Mutating a nanobody against the flagellar protein FliT

The target was the flagellar protein FliT from a hydrothermal vent metagenome: MNAMARETQWQNIMQMTEQLRELSTQEDWQKMNEVSTQRQIKLEHFFASSVAESEVELVAEGIQKILHSDQILMQISQKQKQQISSEVQKISSGRQAVKAYGQFKNA

The starting binder was this nanobody, numbered sequentially along its chain: QVQLQESGGGLVQAGGSLRLSCAASGYTVSDLLNGWYRQAPGKEREFVAAILSNGQTIYADSVKGRFTISRDNAKNTVYLQMNSLKPEDTAVYYCAALDLRAPGGGYWGQGTQVTVSS

A model of the two together, with the target as the first chain:
């Protein structure tokens, strides 16, 4: 694997990470799923080989950015999931959901 | 629901050692990345160490030779052995896991305080 191909692979992963942040603010969840899946494939390909010493700083910095970005995406996703659960509880049969929630609270 | 639980933090004198643990629940720990970050008051969160899916470890320059990251995939637990601690290592230490199966697949623990006294 030549250095130029590896560096380009990493740059593509980082671009996709930025794209996921943009898509989350636009609430384009379908496109986010598509991009996330493709990023996973590219990450798996990149890490199929060892990280060279010359790549360590680039990779360590990029991993930190990925983790920061993904924390933001998780917070947004969690908030939206809570809103959906609340709406379902109000509209559909809420007794089973309220009972299950109560069991977790008492545990 | 995925949770990361850190333990092992505390107060230690400079030159001392601590071992942090991070237990994951709810998912198999990511095949790609497990790591530790730290944040001192008024500073940005910074990278400390990571262990990649192939078992390779990488470290920030400031901790190289003093800290060792390891992972037990069967227990979904990541460890950080910290030796030769210095006052500048004082921070809240966060473990992280990256699961790429869903959008926002990065997870953080709540943090554990490490305080190194001179």
């Amino acid at each position: 694997m030549n250095a130029m191909a590896r560096e380009t692979q990493w740059q593509n992963i980082m671009q996709m990470t930025e794209q996921l942040r943009e898509l989350s603010t636009q609430e384009d969840w379908q496109k986010m799923n598509e991009v996330s899946t493709q990023r996973q494939i590219k990450l798996e390909h990149f890490f199929a080989s060892s990280v060279a010493e010359s790549e360590v700083e680039l990779v360590a910095e990029g991993i930190q950015k990925i983790l920061h970005s993904d924390q933001i995406l998780m917070q947004i996703s969690q908030k939206q999931k809570q809103q959906i659960s609340s709406e379902v509880q109000k509209i559909s049969s809420g007794r089973q959901a309220v009972k299950a929630y109560g069991q977790f609270k008492n545990a | 629901q995925v949770q990361l639980q850190e333990s092992g933090g505390g107060l230690v004198q400079a030159g001392g050692s601590l071992r942090l643990s991070c237990a994951a629940s709810g998912y198999t720990v990511s095949d790609l990345l497990n790591g530790w970050y730290r944040q001192a008051p008024g500073k940005e969160r910074e990278f400390v160490a990571a262990i990649l899916s192939n078992g390779q470890t990488i470290y920030a320059d400031s901790v190289k030779g003093r800290f060792t990251i390891s992972r037990d995939n069967a227990k979904n637990t990541v460890y950080l052995q910290m030796n030769s601690l210095k006052p500048e290592d004082t921070a809240v230490y966060y473990c992280a896991a990256l699961d790429l199966r869903a959008p926002g697949g990065g997870y953080w623990g709540q943090g554990t305080q490490v305080t190194v006294s001179s």

All structures and binding changes described here were predicted by computer, not observed in an experiment.

Trial 1 made L100F in the binder's CDR3, where the leucine lay against target L43. The variant's predicted grip neither tightened nor loosened, so the starting design remained the template. The phenylalanine kept L43 and also reached target E44 and F47. The site apparently had room for a larger hydrophobic side chain but did not reward it.

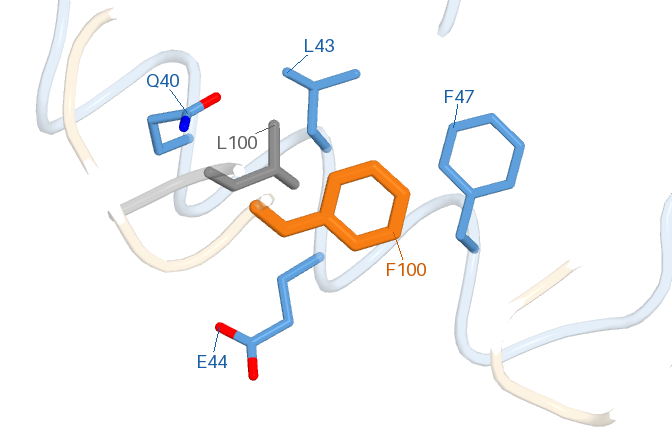
L100F near target Q40, L43, E44 and F47, with the old side chain in gray, the new one in orange and target residues in blue. Dashes in these pictures mark polar contacts in a single prediction; some don't hold up in repeat predictions, and the text doesn't count them.

Trial 2 made G105E at a CDR3 glycine that only grazed target D70. The modelled interaction kept about the strength of the template's, and the mutation was set aside. The glutamate also hardly touched D70, which may explain why the like charges were tolerated. Elsewhere, the backbones of binder D99 and L100 gained hydrogen bonds to target Q40, and binder P103 met target T37.

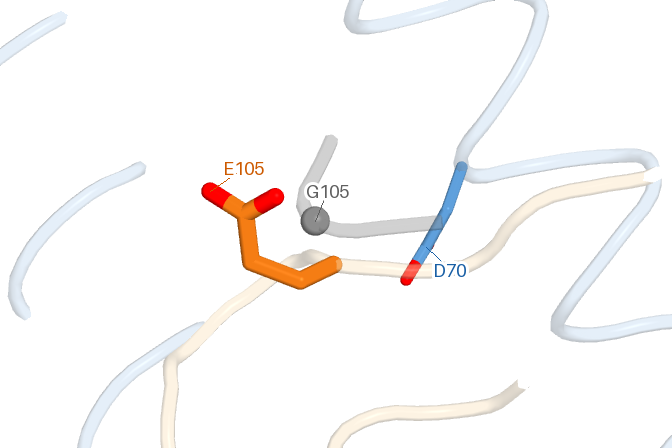
G105E beside target D70.

Trial 3 made G105I/G106L in CDR3. Both glycines brushed target D70, and G106 also brushed target L67. The pair was predicted to leave the binder far less able to bind, and was dropped. No reliable pose emerged. Two bulky side chains may have crowded the interface or restricted a bend that glycine allowed, but their effects could not be separated.

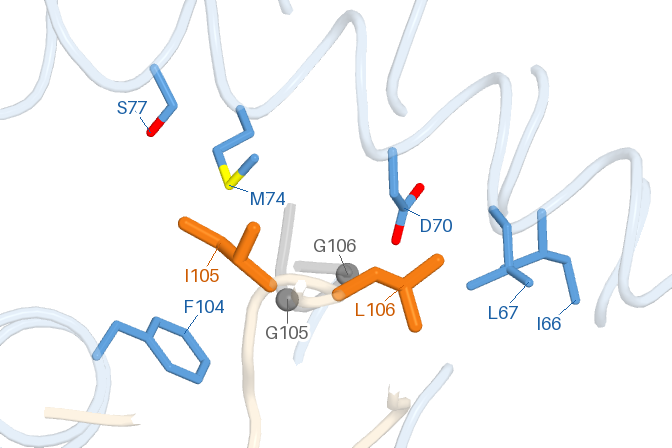
G105I/G106L near target I66, L67, D70 and M74.

Trial 4 made L52D/L100V. L52, in CDR2, rested on target F47 and V51, while L100 rested on target L43. The prediction was much worse, and the template stayed. The variant could not be placed on the target with confidence. Burying a charge against hydrophobic residues is usually costly, which made the aspartate a suspect, though the shorter valine could also have contributed.

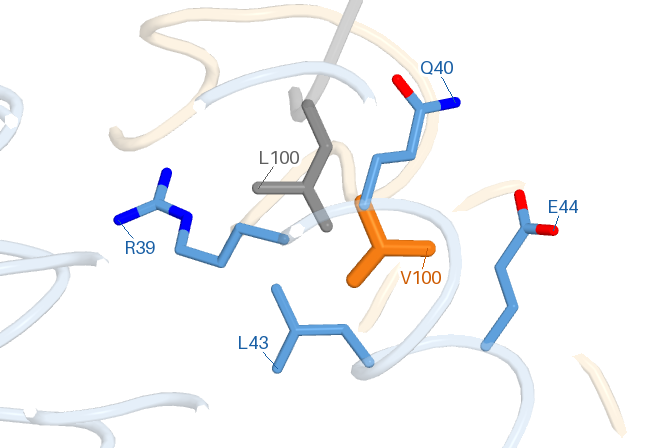
L100V near target R39, Q40, L43 and E44.

Trial 5 made Q56T/G104H. Q56, in CDR2, lay against target V51 and hydrogen bonded to its backbone, while G104, in CDR3, skimmed target D70 and M74. The computed grip loosened greatly, and neither mutation was kept. With no dependable pose, the cause was uncertain: threonine may have been too short for the hydrogen bond, or histidine too large for the glycine's place.

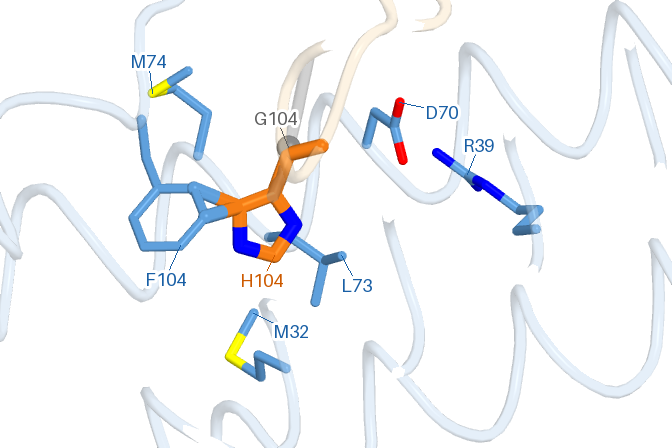
G104H near target R39, D70, L73 and M74.

Trial 6 made L52D/N54V in CDR2. L52 contacted target F47 and V51, and N54 lightly touched target F47, S49 and S50. The predicted interaction lost much of its strength against the template, which was retained. Again the pose was unreliable. Two poor results sharing L52D strengthened the suspicion that a charge did not suit this patch, although neither tested it alone.

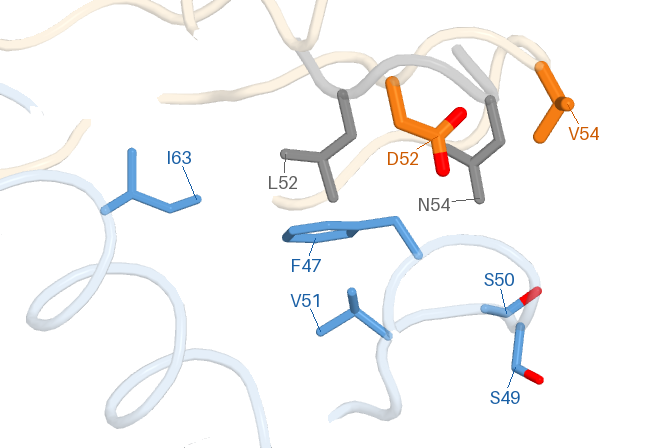
L52D/N54V near target F47, S49, S50 and V51.

Trial 7 made Q56E/G106E, changing the glutamine bonded to the backbone of target V51 and the glycine skirting target L67 and D70. This variant was expected to bind far less well and was discarded. It had no trustworthy pose. Glutamate lacks glutamine's hydrogen bond donor, and a negative charge at 106 could have been repelled by D70. Either or both might have been responsible.

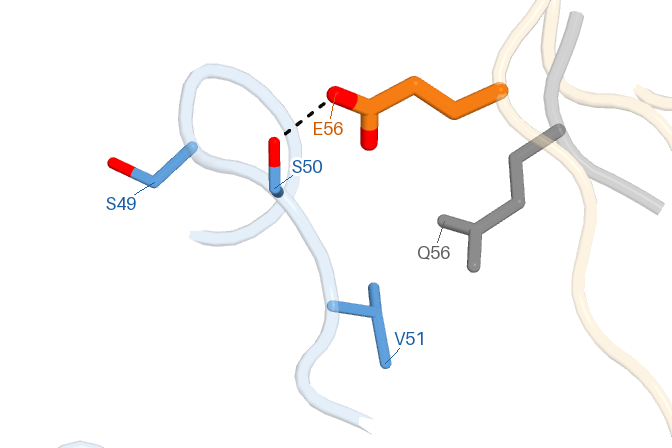
Q56E near target S49, S50 and V51.

Trial 8 made N54S, at the CDR2 asparagine that brushed target F47, S49 and S50. In a word, the prediction was neutral, so the template was unchanged. The serine made no lasting target contact, suggesting that the asparagine had contributed little. The backbones of binder D99 and A102 gained hydrogen bonds to target Q40 without evident benefit.

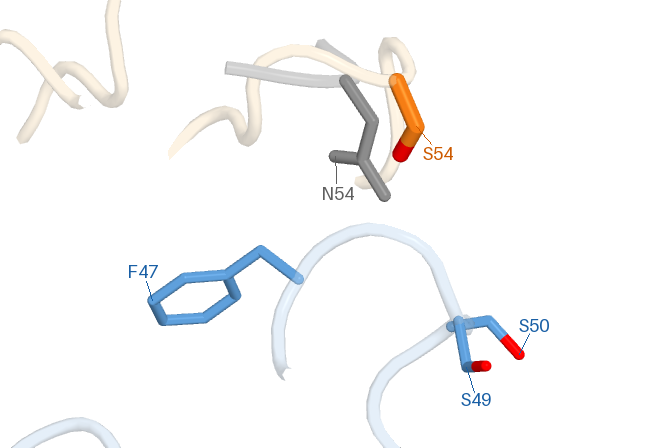
N54S near target F47, S49 and S50.

Trial 9 made G106Y, at the CDR3 glycine just touching target L67 and D70. The modelled grip loosened, and the mutation was rejected. Yet the tyrosine hydrogen bonded to target R39 and Q40 and lay against I66, L67 and D70. Binder L100 and R101 also gained contacts with target E44, while binder L98 lost target I66. The ring may have disturbed the loop's existing fit, but the contacts alone did not explain the decline.

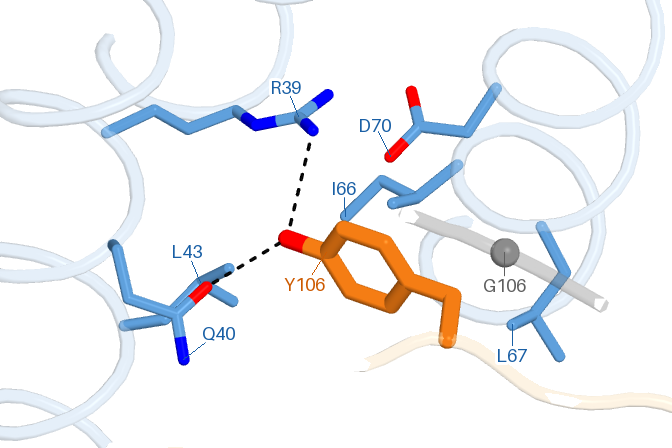
G106Y among target R39, Q40, I66, L67 and D70.

Trial 10 made L52I, at the CDR2 leucine resting on target F47 and V51. The computed interaction was about as strong as the template's, and the leucine stayed. Isoleucine held on to F47 but lost V51, while binder D99 gained a backbone hydrogen bond to target Q40 and binder L100 reached target E44. Hydrophobic character at 52 seemed to matter more than exact shape.

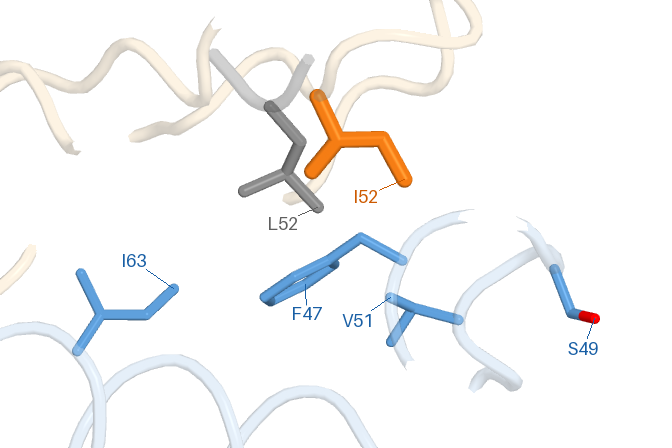
L52I near target F47, V51 and I63.

Trial 11 made L100E, at the CDR3 leucine lying on target L43. It was predicted to leave the binder much less able to bind, and was not kept. The glutamate formed a salt bridge with target R39, hydrogen bonded to S36 and touched Q40 and L43, while binder F47 picked up target Q64. Since phenylalanine had been tolerated, these polar bonds probably failed to repay the cost of stripping water from a charge and losing a hydrophobic partner for L43.

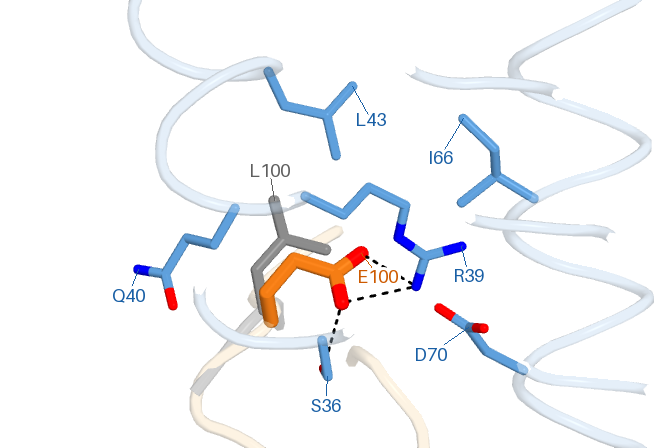
L100E among target S36, R39, Q40 and L43.

Trial 12 made A96T/A102T in CDR3. A96 sat against target L67, and A102 had no consistent target contact. The predicted verdict was better, and this variant became the template. T96 kept L67, the backbones of binder D99, L100 and T102 hydrogen bonded to target Q40, and L100 reached target E44. The threonines may have steadied the loop, but neither could be credited alone. Similar bonds to Q40 had appeared in neutral trials, so they were an incomplete explanation.

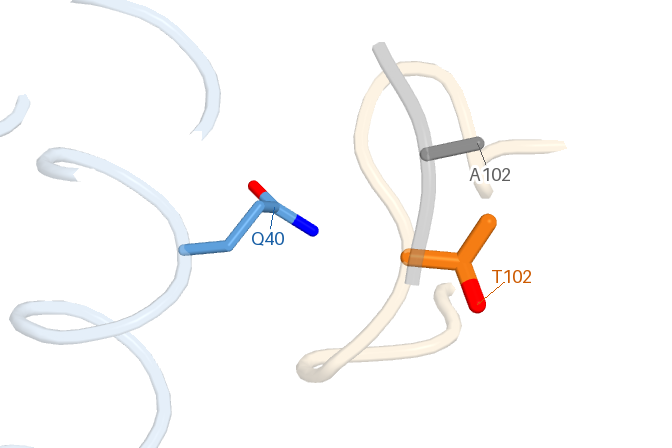
A102T beside target Q40, with the old binder laid onto the new pose.

Trial 13 made Q56W in CDR2. In the new template, the glutamine touched target S50 and V51 and still hydrogen bonded to the V51 backbone. The predicted grip loosened sharply, so Q56 was retained. Tryptophan lay against target S49 and S50 without that bond. Binder I58 picked up target V51, and binder L100 lost target E44. A large ring was apparently a poor substitute for a well-placed amide.

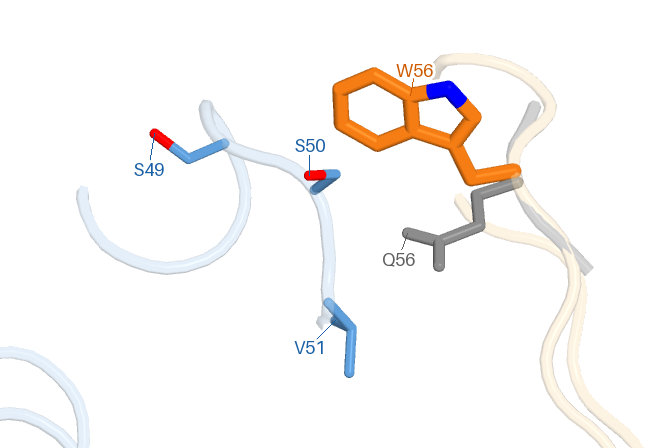
Q56W near target S49, S50 and V51.

Trial 14 made Q56L, replacing the same glutamine that touched target S50 and bonded to V51. The modelled interaction was far weaker than the template's, and the mutation was dropped. No convincing pose was found. Leucine is close to glutamine in size, but its side chain cannot hydrogen bond. Together with Q56W, this suggested that the bond to the target's loop was what mattered.

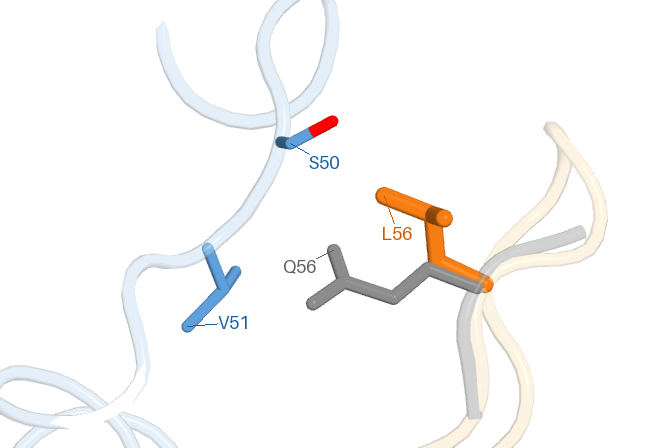
Q56L near target S50 and V51.

Trial 15 made R101H in CDR3, where the arginine lay against target E44. The variant was expected to bind better and became the template. Histidine kept the contact and added a hydrogen bond to E44, although binder L100 lost its own touch on that residue. Arginine might seem the natural partner for glutamate, but the shorter, less flexible histidine was probably better placed to bond with it.

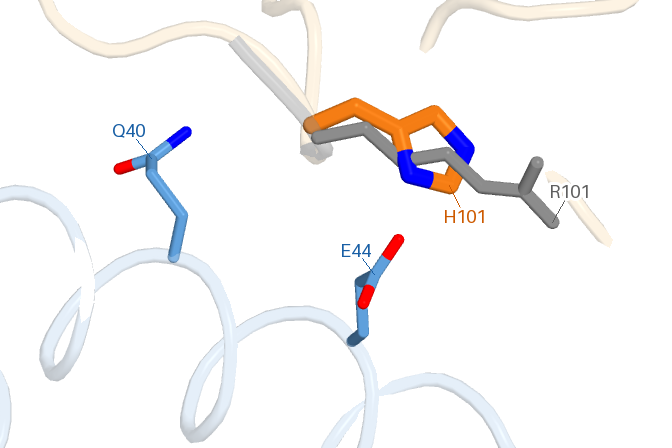
R101H beside target Q40 and E44.

Trial 16 made P103F, at the CDR3 proline resting on target S36 and Q40. In a word, the prediction was better, and the mutation joined the template. Phenylalanine kept both contacts and extended to target L20, R39, D70, L73, M74 and F104. The ring probably filled a partly hydrophobic pocket between helices that proline was too small to occupy.

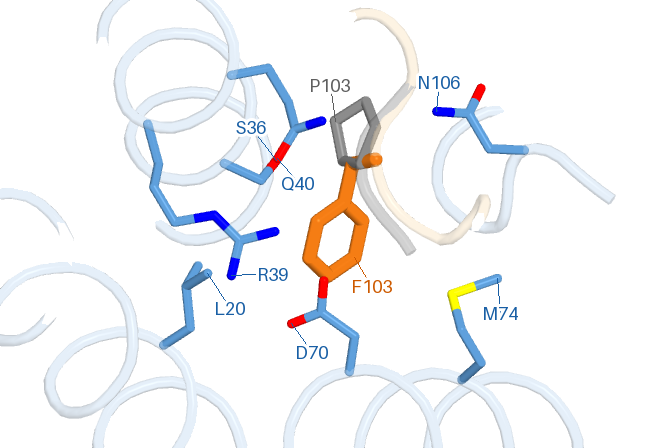
P103F among target L20, S36, R39, Q40, D70 and M74.

Trial 17 made G104M, at the CDR3 glycine that skimmed target D70 and M74. The computed grip loosened, and the template stayed. Methionine settled against target D70, L73 and M74. However, binder F103 lost target Q40 and D70 while gaining M32, and binder D99 lost its backbone hydrogen bond to Q40. The methionine probably competed with the neighbouring ring for space.

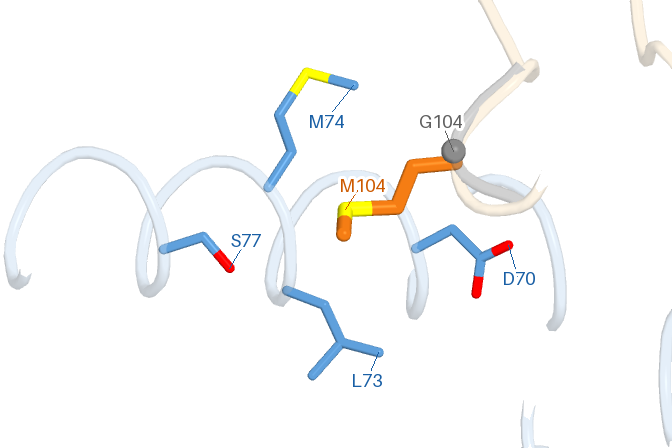
G104M near target D70, L73, M74 and S77.

The best design carried A96T/R101H/A102T/P103F. It had a confidently modelled interface and was predicted to bind far better than the starting nanobody. Its sequence was: QVQLQESGGGLVQAGGSLRLSCAASGYTVSDLLNGWYRQAPGKEREFVAAILSNGQTIYADSVKGRFTISRDNAKNTVYLQMNSLKPEDTAVYYCTALDLHTFGGGYWGQGTQVTVSS

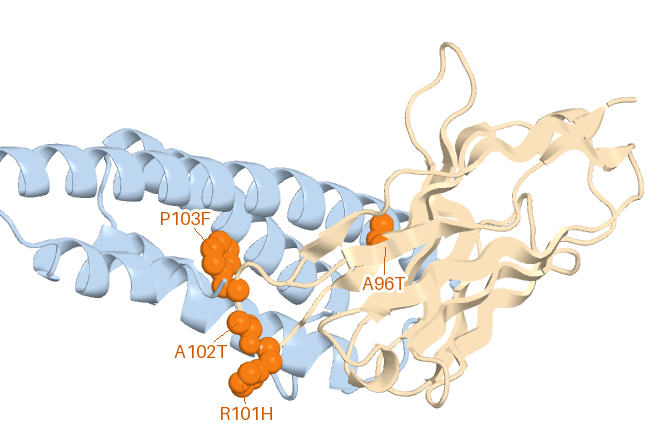
The final complex, with the target in pale blue, the binder in pale orange and the side chains that differ from the start as orange spheres.

The predictions favored a binder that covered FliT's helices with hydrophobic side chains and added a few well-placed hydrogen bonds. In CDR3, that meant an aromatic ring at 103 reaching target L20, L73, M74 and F104, leucine or phenylalanine at 100 against target L43, and histidine at 101 bonding to target E44. Threonines at 96 and 102 were favored as a pair, with the loop's backbone bonded to target Q40. In CDR2, the preference was for leucine or isoleucine at 52 against target F47, and glutamine at 56 for the backbone of target V51.

Binder L33, Y37, F47, I58, L98 and W108 covered the target surface from V56 to L67, and binder K64 formed a salt bridge with target E53, but these positions went untested. Binder 54 tolerated serine, and 105 tolerated glutamate. The predictions argued against replacing Q56, adding bulk at 104 or 106, and placing a negative charge at 100 or, less certainly, at 52. Extra contacts, even a salt bridge, did not reliably improve predicted binding, especially when they came at the expense of a neighbour's fit.